Biochemist: The target is a protein-disulfide reductase from Rotaria sordida: MVMKWSDLLGESLIEVNARRDSNIYRYAPISELDNKVVAIYFAAHWCVPSQNLTPELSTCYTEVQSELQDRFEIVFVSLDEDEKSFNEYFQTMPWKAIPFSDRDRQKNLYEKFKLEGIPTLVVLSADGVLLNPDGCDDIDNKGSDAIRSWSK

The starting nanobody is: QVQLVESGGGLVQAGGSLRLSCAASGFSLSTARAWWYRQAPGKEREWVAAIISSGDTTWYADSVKGRFTISRDNAKNTVYLQMNSLKPEDTAVYYCNVKDYINIYKYSTYWGQGTQVTVSA

Backbone model:
């Protein structure tokens, strides 16, 4: 494999903890991405197109979880400027994220994939091969079938 | 009256070449990122190639790397797909898609109507 997920995304990720009386985030080791297609979701709470896409993407993600949870994952990379905005936005998301404190990684990923704006959904195979430099239009056009198509 | 119009499709024998064009009118491609997609009969549409607004970075799906080249000519307001060493599995309708970023959080998206490419054995 030419690319390691840890080199790209760091050693651990976060996800919203379902239990109300525990920490708001569960820390997930990067190994939870092993053998999965990964969609890297660049978005921000202040961005109206991001706010519009996130519920649609969440519906698509949830619809395929019983089928694809072992083969597909979304990782949110926030362009929010403060942690309060990040926390408010990420709590609406059912997937994983890069910890907000890792601002250097957010900047490096934005530059690596030559982003020109948000929302952007970079889709990579389990081996790190680029499947689509921006899958947002696939989601808009095909919904959950976009995720199935990427995860073959 | 914004338009993207693909052209250059047709019938070609395996091993042959075609050059597709995607001409934009009603807006400038100079600030836009462009994609080629294709859809074969009975299959889902799939991404083929992409080029950033400056033209300096291009990406290709593995199935077409080394055979297809995406390019742009901003003076002609046109994006191209040069397709070499064509195979029957390249048979599809090819679509041009453009995303024009007004700023980092606002964009317009346009799609062409598609052009048929048929590669015979």
């Amino acid at each position: 494999m030419v690319m390691k997920w840890s080199d790209l995304l760091g050693e651990s990720l976060i996800e919203v903890n379902a239990r109300r009386d525990s920490n708001i985030y569960r820390y997930a080791p990067i190994s939870e991405l092993d053998n999965k297609v990964v969609a890297i979701y660049f978005a921000a709470h202040w961005c109206v197109p991001s706010q519009n896409l996130t519920p649609e993407l969440s519906t698509c993600y949830t619809e395929v979880q019983s089928e694809l949870q072992d083969r597909f994952e979304i990782v949110f990379v926030s362009l929010d400027e403060d942690e309060k905005s990040f926390n408010e936005y990420f709590q609406t998301m059912p997937w994983k994220a890069i910890p907000f404190s890792d601002r250097d990684r957010q900047k490096n990923l934005y530059e690596k994939f030559k982003l020109e704006g948000i929302p952007t959904l970079v889709v990579l195979s389990a081996d790190g091969v680029l499947l689509n430099p921006d899958g947002c239009d696939d989601i808009d056009n095909k919904g959950s079938d976009a995720i199935r198509s990427w995860s073959k | 009256q914004v338009q993207l119009v693909e052209s250059g499709g047709g019938l070609v024998q395996a091993g042959g070449s075609l050059r597709l064009s995607c001409a934009a009118s009603g807006f400038s491609l100079s600030t836009a990122r462009a994609w080629w997609y294709r859809q074969a009969p009975g299959k889902e549409r799939e991404w083929v190639a992409a080029i950033i607004s400056s033209g300096d970075t291009t990406w290709y799906a593995d199935s077409v790397k080394g055979r297809f080249t995406i390019s742009r000519d901003n003076a002609k307001n046109t994006v191209y797909l040069q397709m070499n060493s064509l195979k029957p599995e390249d048979t599809a309708v090819y679509y041009c898609n453009v995303k024009d970023y007004i700023n980092i959080y606002k964009y317009s998206t346009y799609w062409g109507q598609g052009t048929q490419v048929t590669v015979s054995a």

How does it sit?

Structural biologist: All structures and binding effects here are predictions rather than measurements. Numbering runs sequentially along each chain.

Nanobody R33, S53 and Y101 surround target E116, while W35 and K99 meet target D134. Framework W47 lies against target L130 to P133, and CDR3 reaches target W46 and C47. Each step is compared with the reference, the best design so far.

Biochemist: What does K99Y do?

Structural biologist: K99, in CDR3, forms a salt bridge with target D134. Tyrosine scores far below the reference. No reliable pose emerges, probably because a bulky, neutral ring cannot replace the charge pairing.

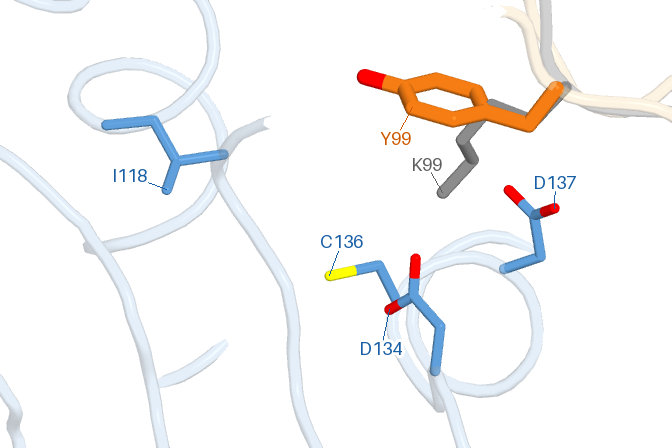
K99Y is overlaid on the earlier pose, with the old side chain gray, the new one orange, and target I118, D134, C136 and D137 blue. Dashes in these pictures mark polar contacts in a single prediction; some don't hold up in repeat predictions, and the text doesn't count them.

Biochemist: And R33Y, in CDR1?

Structural biologist: R33 rests against target E116, forms a salt bridge with it, and hydrogen-bonds to the target's K114 backbone. The mutation is predicted to weaken binding greatly. Placement becomes uncertain, plausibly for want of arginine's charge and reach.

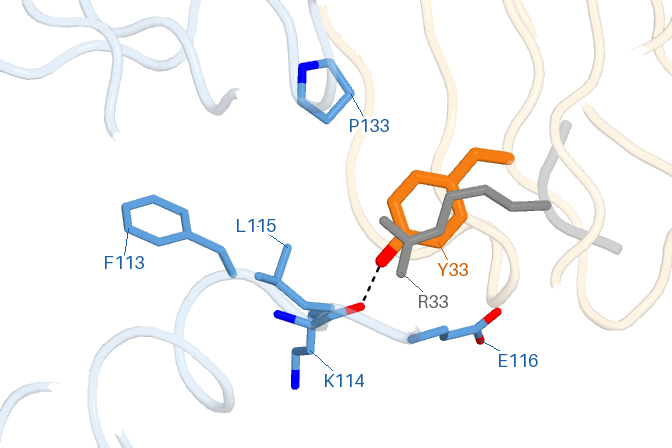
R33Y is shown with target F113 to E116 and P133.

Biochemist: What about Y101N?

Structural biologist: This CDR3 tyrosine lies across target E116 and G117. Asparagine scores far lower, with no dependable pose. It is probably too small to cover that stretch of loop.

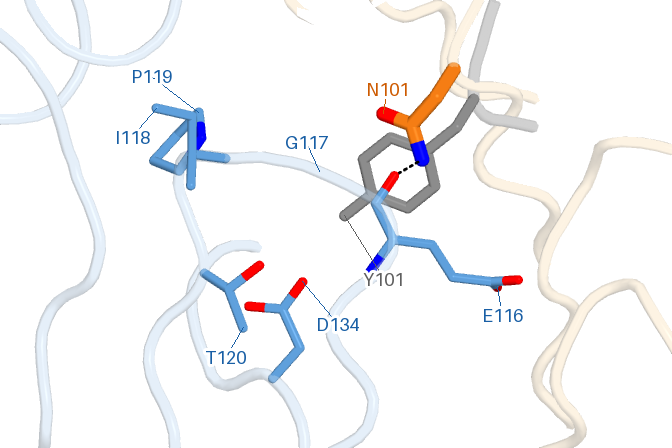
Y101N appears beside target E116 to T120 and D134.

Biochemist: How does S53E fare in CDR2?

Structural biologist: S53 hydrogen-bonds to target E116 through both backbone and side chain. Predicted binding is much weaker with glutamate. The pose is unresolved, but crowding and repulsion between the acids are likely.

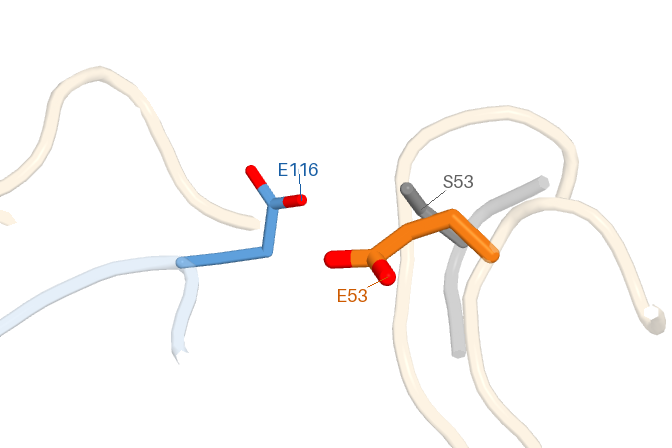
S53E is drawn with target E116.

Biochemist: And S53A?

Structural biologist: This removes the hydroxyl that bonds to target E116. It scores below the reference, though less severely than glutamate. No clear pose results, which suggests that small size alone is insufficient.

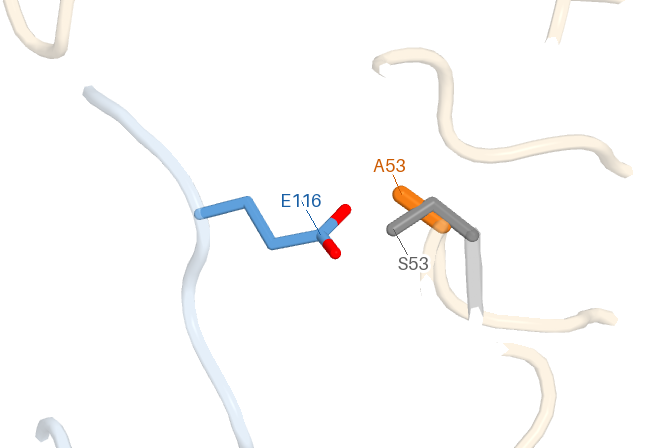
S53A appears beside target E116.

Biochemist: What of S53L?

Structural biologist: Leucine replaces the same polar partner of target E116 and scores far below serine. Its contacts are uncertain, but it probably adds crowding to the loss of the hydroxyl.

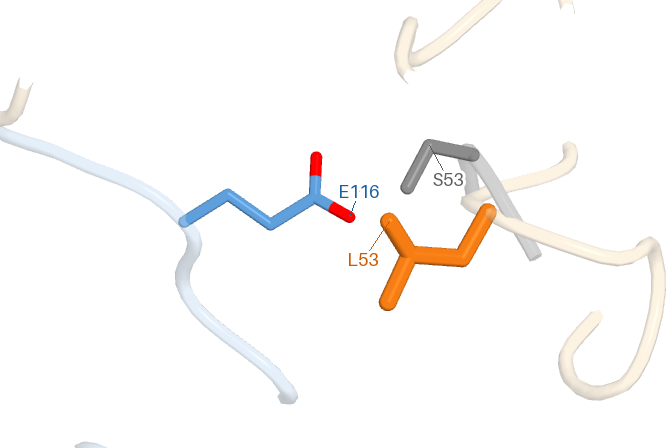
S53L is shown with target E116.

Biochemist: What happens with I104N?

Structural biologist: I104, in CDR3, leans on target W46 and makes a backbone-to-backbone hydrogen bond with target I118. Asparagine is predicted to weaken binding sharply, leaving no trustworthy pose. Hydrophobic packing may be what holds that backbone in position.

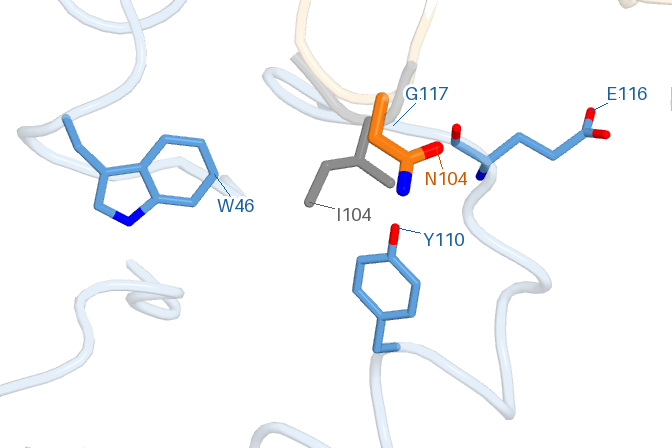
I104N is drawn among target W46, Y110, E116 and G117.

Biochemist: And T57V?

Structural biologist: T57, in CDR2, sits against target K114. Valine scores about level with the reference, so threonine stays. The similarly shaped valine keeps that contact, suggesting the hydroxyl matters little. Elsewhere, nanobody Y105 loses its packing against target W46.

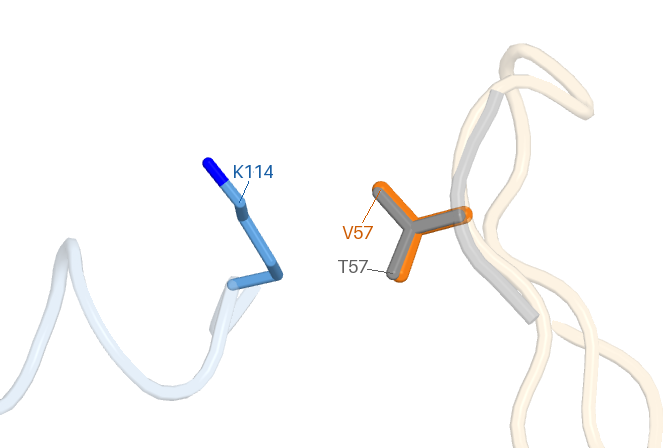
T57V appears with target K114.

Biochemist: What does S53P do?

Structural biologist: It alters both the backbone and the side chain that bond to target E116. The variant scores far below the reference and cannot be placed reliably. Proline has neither a hydroxyl nor an amide hydrogen, and may also distort the loop.

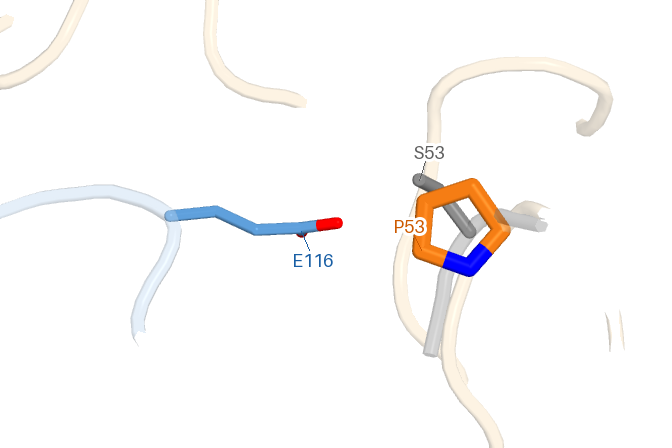
S53P is shown beside target E116.

Biochemist: How about Y101V?

Structural biologist: Valine replaces the ring covering target E116 and G117, and predicted binding weakens greatly. There is no convincing pose. Taken with asparagine, this suggests that the position needs a broad side chain, beyond simple hydrophobicity.

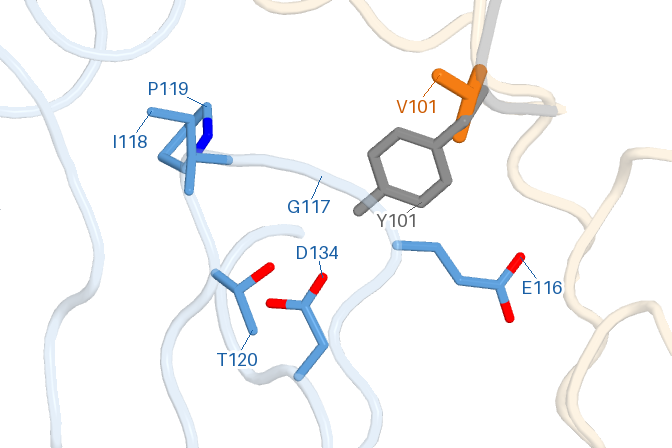
Y101V is overlaid on the earlier pose, with target E116 to T120 and D134.

Biochemist: And T109K?

Structural biologist: T109, in CDR3, only grazes target D137. Lysine scores above the reference and is carried forward. It forms salt bridges with target D137 and D140, so matching the charge of this acidic helix likely explains the gain. Framework E44 also picks up contact with target K142.

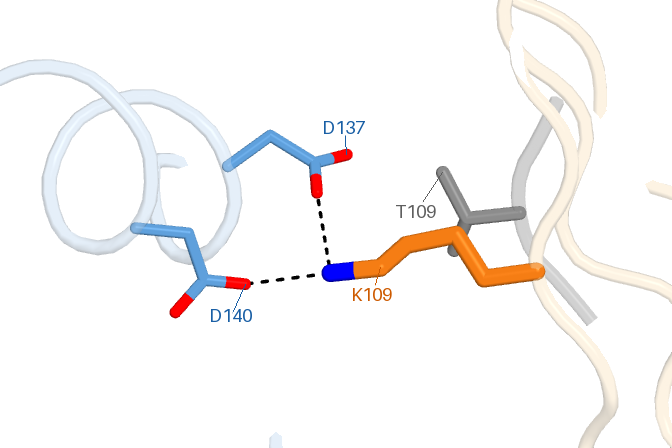
T109K is drawn with target D137 and D140.

Biochemist: What about I52H?

Structural biologist: I52, in CDR2, lightly brushes target K114 and E116. Histidine scores below the new reference. Yet it presses against both and hydrogen-bonds to the K114 backbone, so the contacts do not explain the loss.

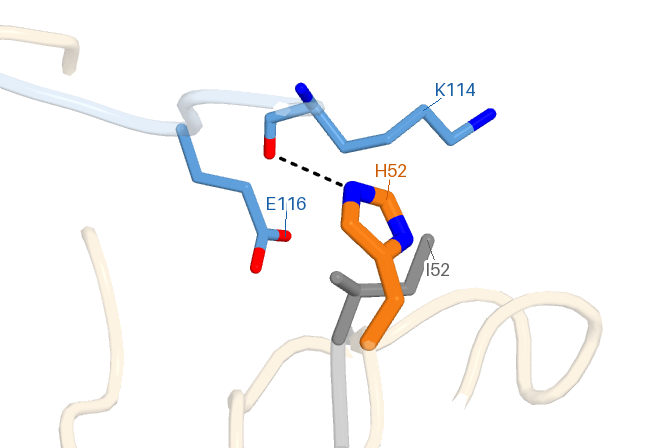
I52H appears with target K114 and E116.

Biochemist: How does R33H fare?

Structural biologist: It replaces the arginine linking target E116 and the K114 backbone. Binding is predicted to weaken greatly, and the pose is uncertain. Shorter and mostly neutral, histidine probably cannot sustain the salt bridge any more than tyrosine can.

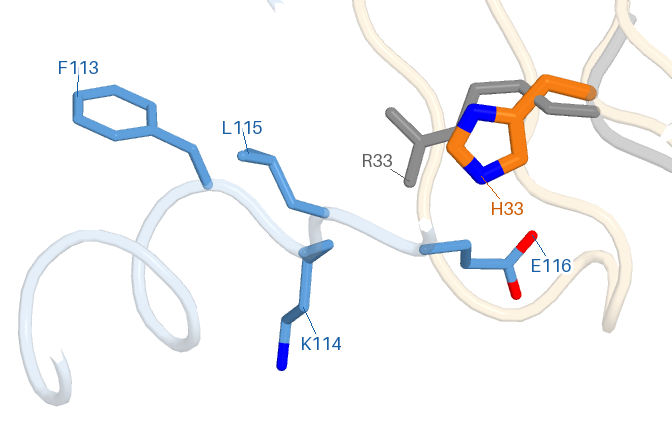
R33H is shown with target F113 to E116.

Biochemist: And K106S?

Structural biologist: K106, in CDR3, has no persistent target contact. Serine is predicted to strengthen binding and joins T109K in the reference. It only skims target P49, which hardly explains the gain; a shorter side chain may let the loop settle more easily.

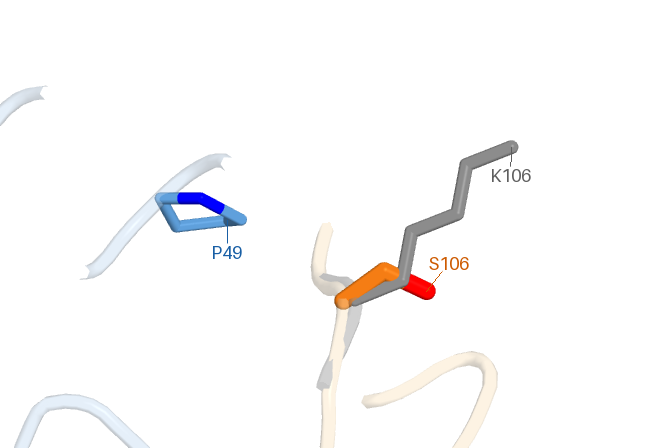
K106S is drawn beside target P49.

Biochemist: What does Y105I do?

Structural biologist: In the current reference, this CDR3 tyrosine touches target W46, C47 and I118. Isoleucine scores lower. It keeps W46 and C47 but loses I118, and nanobody Y107 leaves target P49. Nanobody E44, W47 and W59 gain contacts with target S149, L130 and F113, respectively, apparently too little to offset poorer CDR3 packing.

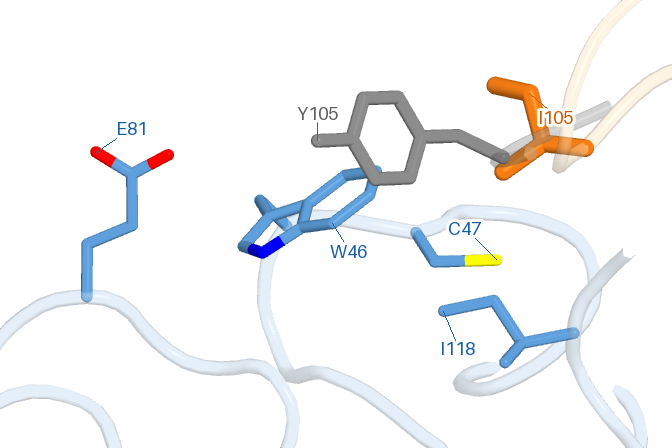
Y105I appears among target W46, C47, E81 and I118.

Biochemist: What about I52L?

Structural biologist: This moves the branch point of the side chain brushing target K114 and E116. It scores below the reference. Leucine packs against both, while nanobody R33 trades its bond to the K114 backbone for a salt bridge with target D134. Leucine may be nudging that arginine aside.

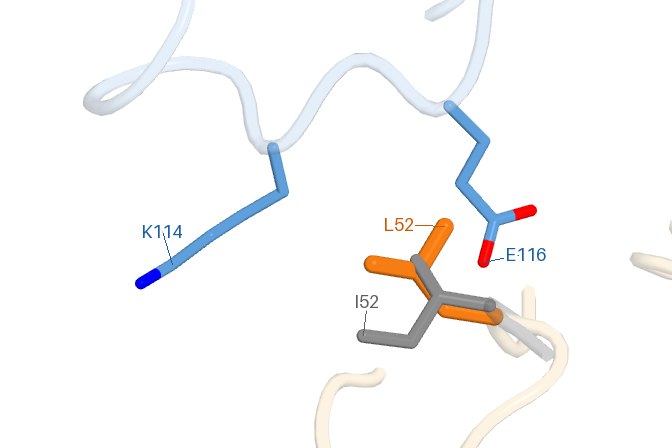
I52L is shown with target K114 and E116.

Biochemist: And I52T?

Structural biologist: Threonine replaces the same isoleucine at the edge of target K114 and E116. It scores above the reference and is kept. Contact remains faint, so the cause is unclear. Given histidine and leucine, a compact residue may leave its neighbours more room.

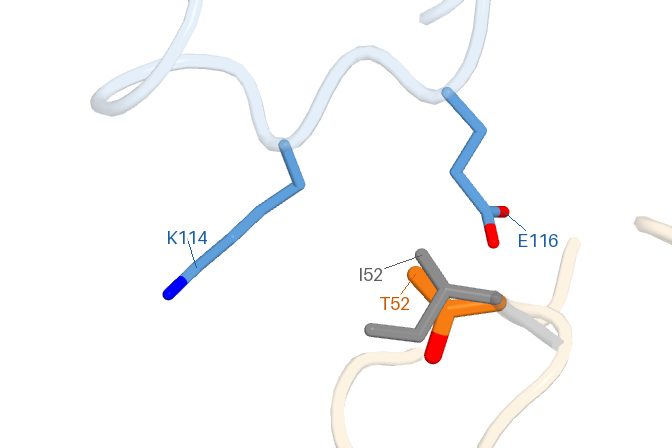
I52T is drawn with target K114 and E116.

Biochemist: How does Y105N fare?

Structural biologist: Nanobody Y105 now rests on target W46. Asparagine is predicted to weaken binding greatly. It touches target W46 and C47, and nanobody I104 gains target W46 and Y110, but nanobody Y107 and W111 lose target P49 and D137, respectively. As with isoleucine, removing the ring may shift how CDR3 sits.

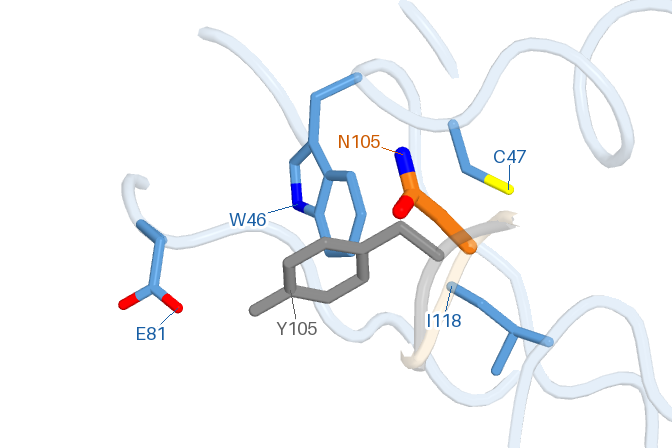
Y105N appears with target W46, C47, E81 and I118.

Biochemist: Which design is best overall?

Structural biologist: The one carrying I52T, K106S and T109K, which scores far above the start and has a confidently predicted interface: QVQLVESGGGLVQAGGSLRLSCAASGFSLSTARAWWYRQAPGKEREWVAAITSSGDTTWYADSVKGRFTISRDNAKNTVYLQMNSLKPEDTAVYYCNVKDYINIYSYSKYWGQGTQVTVSA

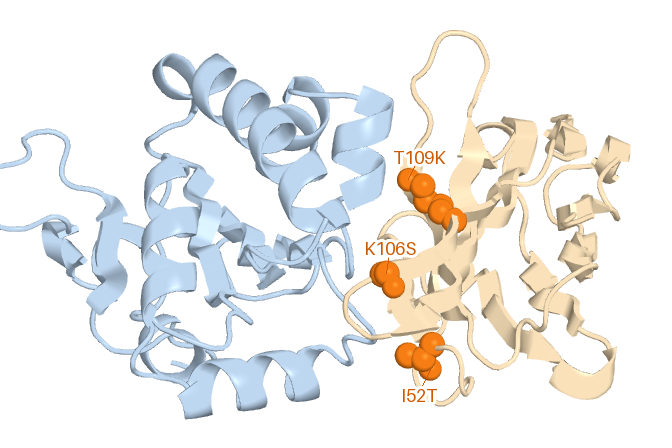
The final complex shows the target in pale blue and the nanobody in pale orange, with the I52T, K106S and T109K side chains as orange spheres.

Biochemist: So what does this target want from a binder?

Structural biologist: The predictions favor positive charges facing its acids: nanobody R33 at target E116, K99 at target D134, and K109 at target D137 and D140. They also favor the nanobody's small hydroxyl-bearing S53, aromatic Y101 and Y105, and hydrophobic I104. Compact polar residues suit nanobody positions 52 and 106, while 57 accepts threonine or valine.

They argue against neutralizing those salt bridges, shrinking the tyrosines, making position 104 polar, replacing S53 or crowding position 52, where closer contact accompanies weaker predicted binding.